Reshaping a nanobody against an archaeal ArsR-type protein

The target was an archaeal protein containing an ArsR-type helix-turn-helix domain, and the binder was a nanobody. Residues are numbered sequentially along each chain, without an antibody numbering scheme.

Target: MKHKINISQLKKYDINQKIITALADSESRSILFSIIRKGKTATDLSESLKIPLSSVYKKLSDLEDLALILVEKYMISEKGRRFKTYRSRITKAEIIIKKLEPTLRLYGK

Starting nanobody: EVQLVESGGGLVQAGESLRLSCAASGSLSRFLDVGWYRQPPGKQREGVAAIAIFNLILYAESVKGRFAISKANAKNTVYLQMNSLRPEDTAVYYCKVSYGKDRYWGQGTQVTVSS

All structures and mutational effects here were computed from predicted interfaces, not measured.

The starting design lay with its framework along a target strand, where its R45 and G47 made backbone hydrogen bonds to the target's Y74 and E72. CDR1 reached the target's I15, L66 and R89, while CDR2 covered the stretch from L104 to K109. CDR3 set positive side chains against the target's helical E64 and D65.

The first mutant, D33H in CDR1, ranked far worse than the starting design. The aspartate had formed a salt bridge with the target's R89, and with histidine there was no reliable bound pose. Histidine is bulkier and usually neutral, so it probably could not replace that pairing.

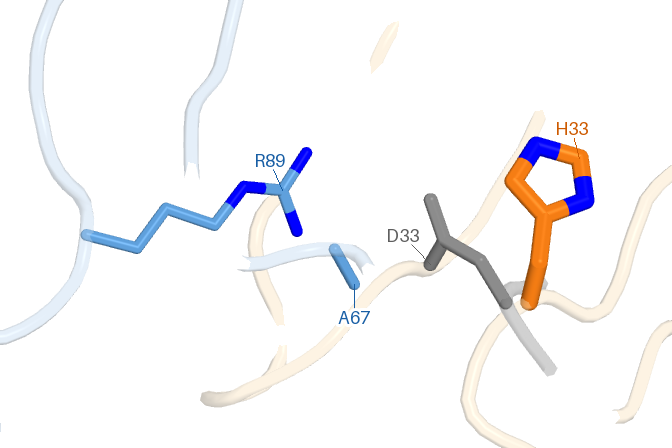
D33H beside target A67 and R89, with the old side chain gray, the new one orange and target residues blue. Dashes in these pictures mark polar contacts in a single prediction; the discussion ignores those that don't recur across predictions.

A52T and L58H, made together in CDR2, brought a large predicted loss. The nanobody's A52 had only grazed the target's A67 and R89, while L58 rested against L70, R89 and K109. The mutant could not be placed with confidence. Crowding at 52 or a more polar group at 58 could have been responsible.

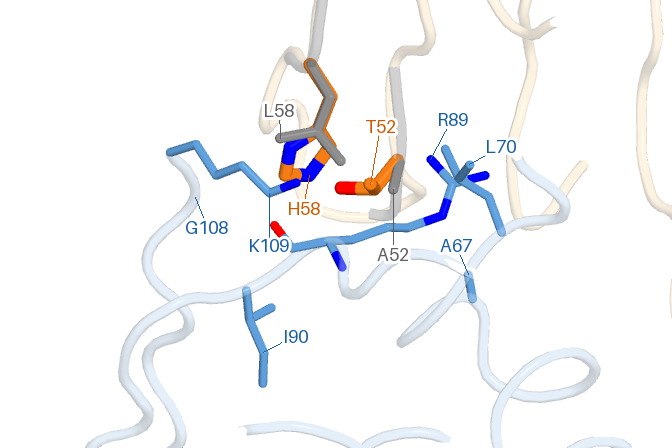
A52T and L58H laid onto the earlier pose, near target A67, L70, R89 and K109.

With G100S in CDR3, predicted affinity fell. The glycine had made only glancing contact with the target's D65, and the serine mutant's pose was uncertain. So faint a contact does not explain the drop.

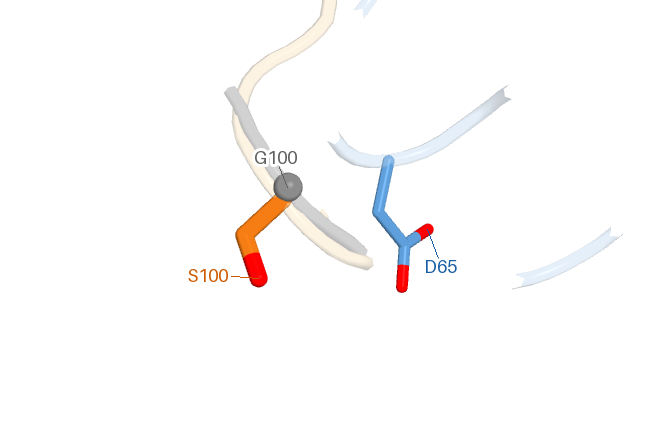
G100S laid onto the earlier pose, beside target D65.

R103W, also in CDR3, was predicted to be very damaging. The arginine had made salt bridges with the target's E64 and D65, despite lying near its positive K84. Tryptophan gave no dependable pose, plausibly because a neutral ring cannot satisfy that acidic patch.

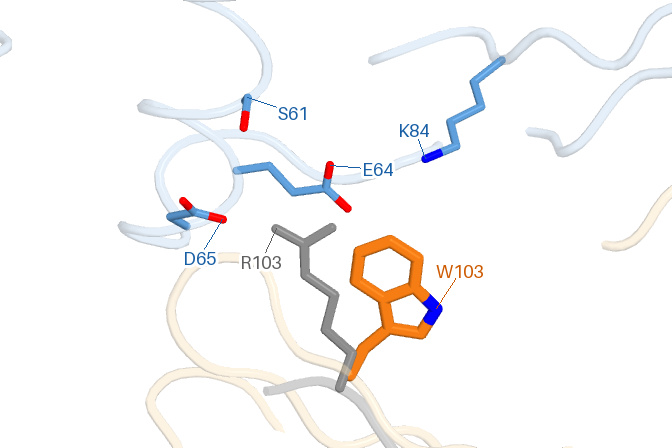
R103W laid onto the earlier pose, with target E64, D65 and K84.

The CDR1 pair L32I and D33F ranked far worse. L32 had nestled against the target's I15 and L66, and D33 had paired with R89, but the mutant's placement was unreliable. Losing the charge again may have been enough, although the isoleucine's share could not be separated.

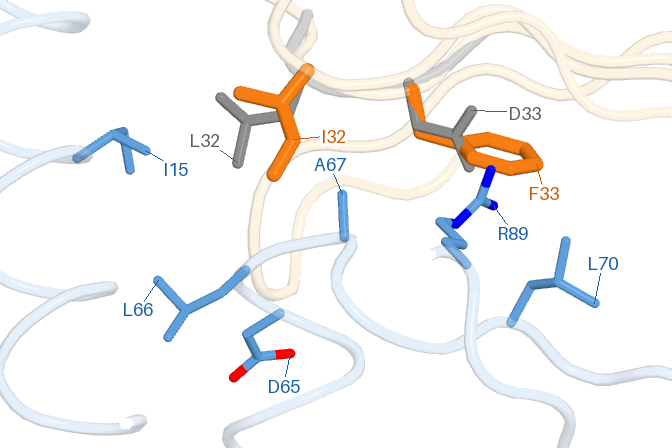
L32I and D33F laid onto the earlier pose, near target I15, L66 and R89.

Predicted affinity dropped steeply with L56F in CDR2. The leucine had lain against the target's L106 and Y107, and phenylalanine yielded no convincing complex. Both side chains are hydrophobic, which suggests that the rigid ring was the wrong size or shape for the space.

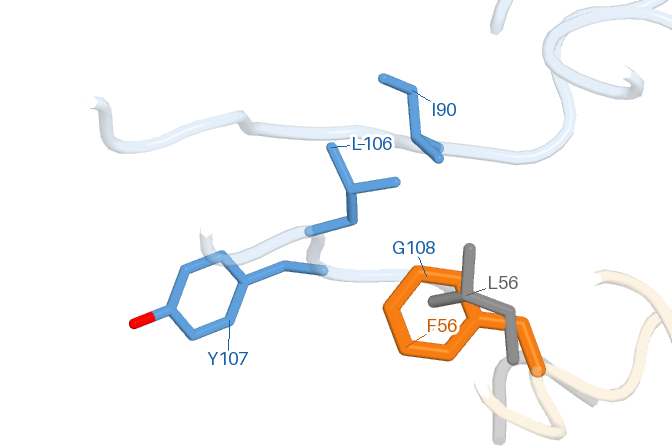
L56F among target I90, L106, Y107 and G108.

A52G in CDR2 gave a predicted gain and became the running best. Alanine had brushed the target's A67 and R89, and glycine brushed only R89. It added no contact of its own, but removing the methyl group may have let the loop settle more comfortably.

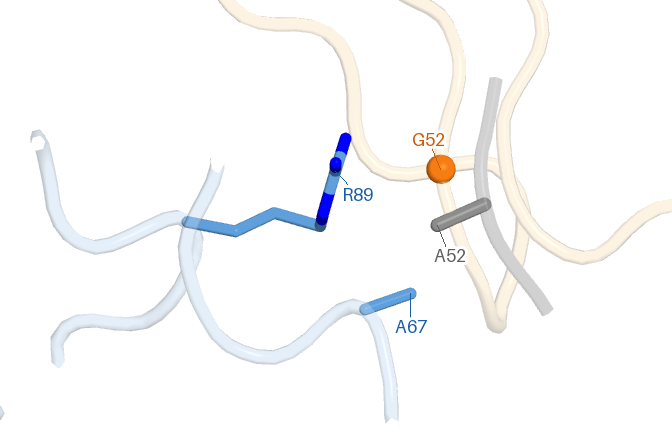
A52G beside target A67 and R89.

On that new background, D33E was predicted to be severely damaging. Aspartate's salt bridge to the target's R89 gave way to a complex with no trustworthy pose. Glutamate keeps the charge but is one carbon longer, so the site seemed to need the right reach as well.

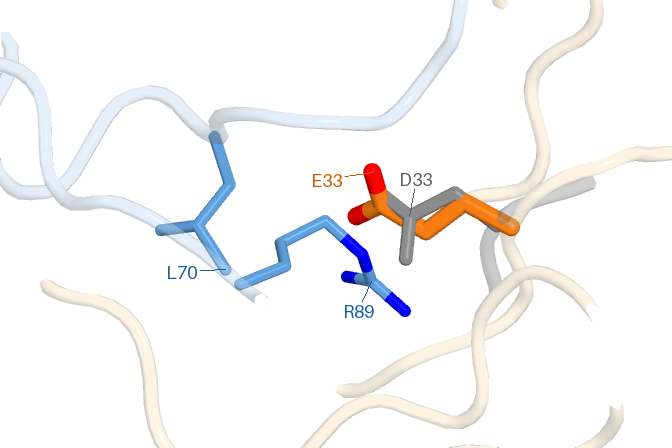
D33E near target L70 and R89.

L56G ranked worse than the running best. The leucine had been touching the target's R89, L106, Y107 and G108. Glycine made a backbone hydrogen bond to R89 but gave up that packing, and the nanobody's F54 lost contact with the target's L104. Together with the phenylalanine result, this pointed to a space suited to a medium-sized hydrophobic group.

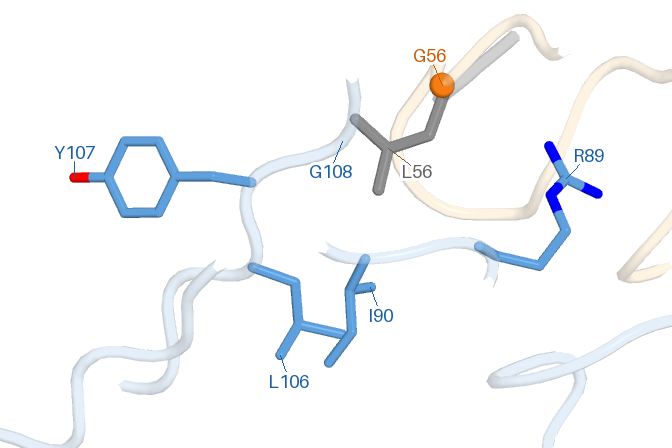
L56G with target R89, L106, Y107 and G108.

Combining L32W in CDR1 with I53V in CDR2 produced a large predicted loss. In the running best, L32 met the target's L66 and I53 met its L106. The mutant had no well-defined placement. An oversized tryptophan was a plausible cause, but the shorter valine could also have contributed.

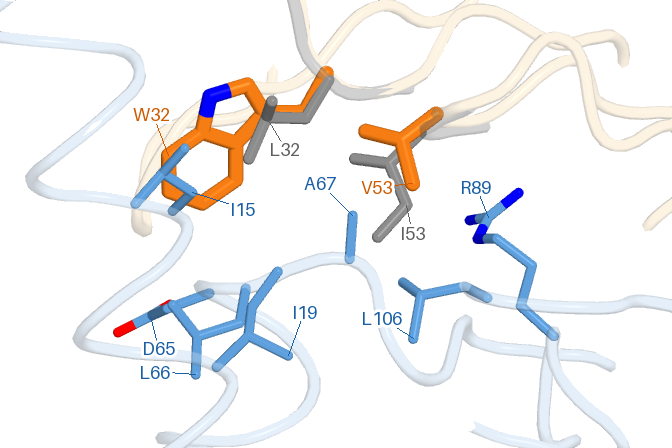
L32W and I53V laid onto the earlier pose, near target I15, L66 and L106.

L58W in CDR2 and Y99R in CDR3 raised predicted affinity sharply, and both were carried into the new running best. Leucine at 58 had by then been touching only the target's L70, whereas tryptophan spread across L70, R87 and R89. The nanobody's L56 also gained a backbone hydrogen bond to R89. At 99, neither the tyrosine in the preceding design nor the new arginine made a lasting contact. A broad aromatic ring suits both leucine and the flat ends of arginines, making W58 the likelier contributor, though neither mutation was tested alone.

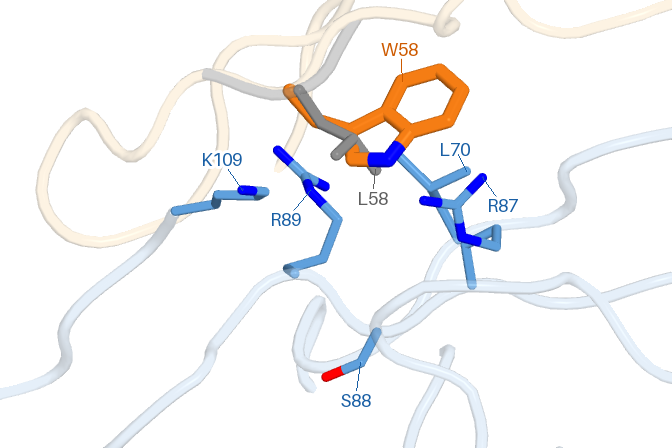
L58W with target L70, R87, R89 and K109.

The CDR2 pair I53T and F54W was predicted to be tolerated, with no real change in rank, and was not kept. Threonine lost the isoleucine's contact with the target's L106. Tryptophan held on to L106 and traded the target's L104 for I19, while the nanobody's K64 came near the similarly charged target K109. The larger ring may have made up for the lost packing, or these exchanges may simply have mattered little.

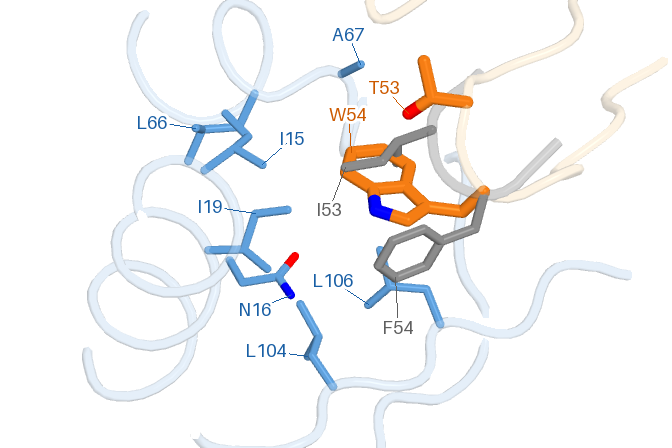
I53T and F54W among target I19, L104 and L106.

G52L ranked far worse. Where glycine had scarcely reached the target's R89, leucine pressed on both A67 and R89. Elsewhere, the nanobody's Y37 and R45 lost their packing against the target's V71 and Y74, and L56 lost its hydrogen bond to R89. The added bulk seemed to act as a wedge, gaining local contact while loosening the wider interface.

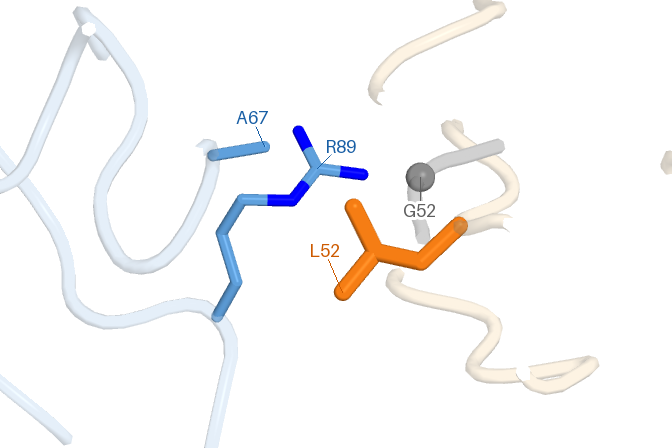
G52L beside target A67 and R89.

F54L in CDR2 with G100K in CDR3 left predicted affinity about level, so the running best stood. Leucine kept the target's L106 but let go of L104, and the nanobody's I53 picked up I15 and I19. Position 100 went from skimming the target's D65 to placing a positive charge near its K18. The nanobody's L56 lost its hydrogen bond to R89, while R103 was no longer close to the target's K84. These shifts may have cancelled out. Since lysine was accommodated here, the earlier serine result could not be read as a strict need for glycine.

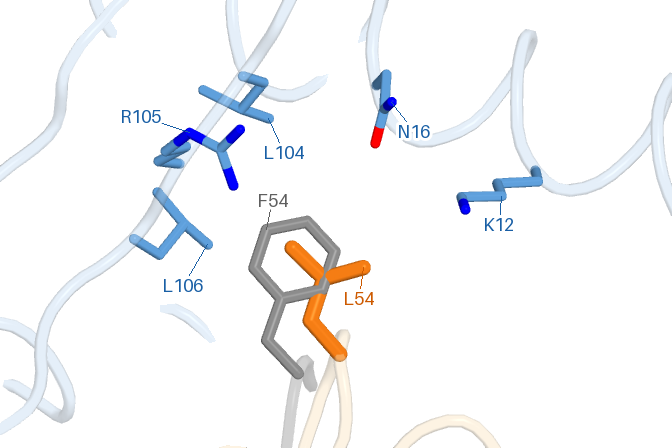
F54L near target N16, L104 and L106.

W58E was predicted to be highly damaging. Tryptophan had covered the target's L70, R87 and R89. Glutamate still touched L70 and formed salt bridges with R87 and K109, but no longer packed on R89. The nanobody's L56 gained contact with the target's G108, and its Y37 lost packing on V71. Even on this positive patch, exposed charge pairs apparently could not replace a broad ring.

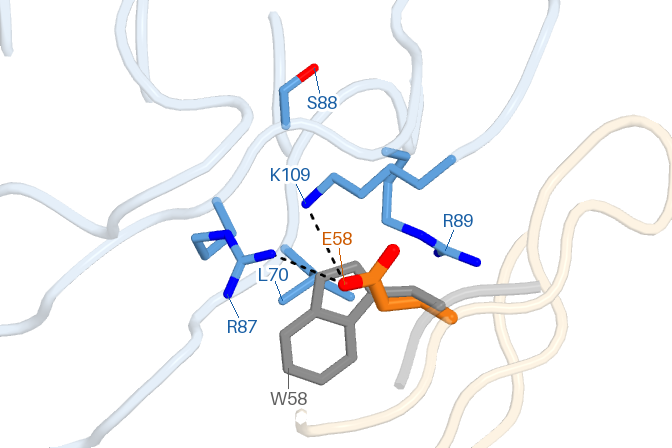
W58E with target L70, R87, R89 and K109.

V34L in CDR1 made no appreciable difference to the ranking and was not adopted. Neither valine nor leucine had any steady contact with the target, consistent with a conservative swap outside the contact surface.

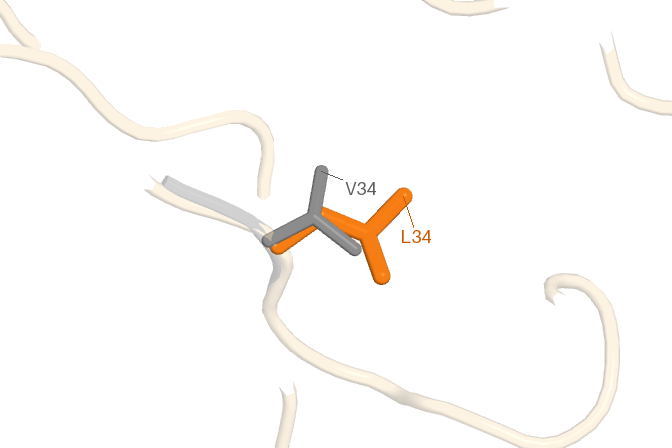
V34L, with no target residue close enough to draw.

The best design overall carried A52G, L58W and Y99R. It ranked far better than the start, and its interface was predicted with confidence.

Final nanobody: EVQLVESGGGLVQAGESLRLSCAASGSLSRFLDVGWYRQPPGKQREGVAAIGIFNLIWYAESVKGRFAISKANAKNTVYLQMNSLRPEDTAVYYCKVSRGKDRYWGQGTQVTVSS

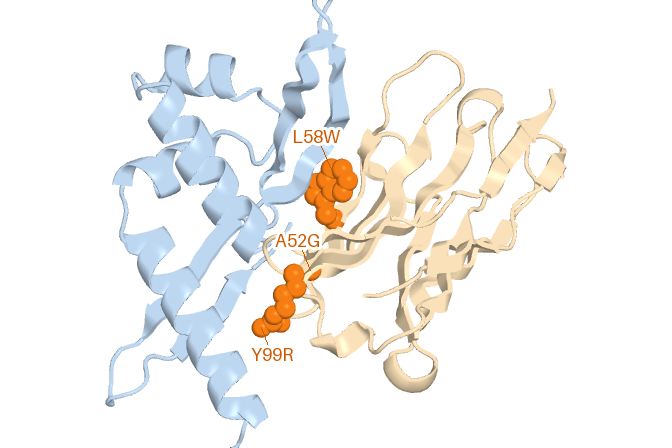
The final complex, with the target pale blue, the nanobody pale orange and the changed side chains as orange spheres.

The predictions favored a nanobody that fitted closely around the target's R89. That meant a short acidic aspartate at 33, glycine at 52 to leave room, leucine at 56 against the target's L106 and Y107, and a broad tryptophan at 58 across L70, R87 and R89. Position 54 accepted different hydrophobic side chains against L106, at least in paired mutations, while leucine at 32 was changed only in pairs that ranked far worse.

On the target's E64 and D65, the predictions favored a positive arginine at 103, with the nanobody's K101 also pairing with D65. The nanobody's Y37, Q44, R45, G47, K96 and W105 held the target strand from V71 to M75 in both the starting and final models, though none was varied. The changes to avoid, by these predictions, were a longer or uncharged residue at 33, bulk at 52, an aromatic ring or glycine at 56, an acid in place of the ring at 58, serine at 100 and loss of the charge at 103.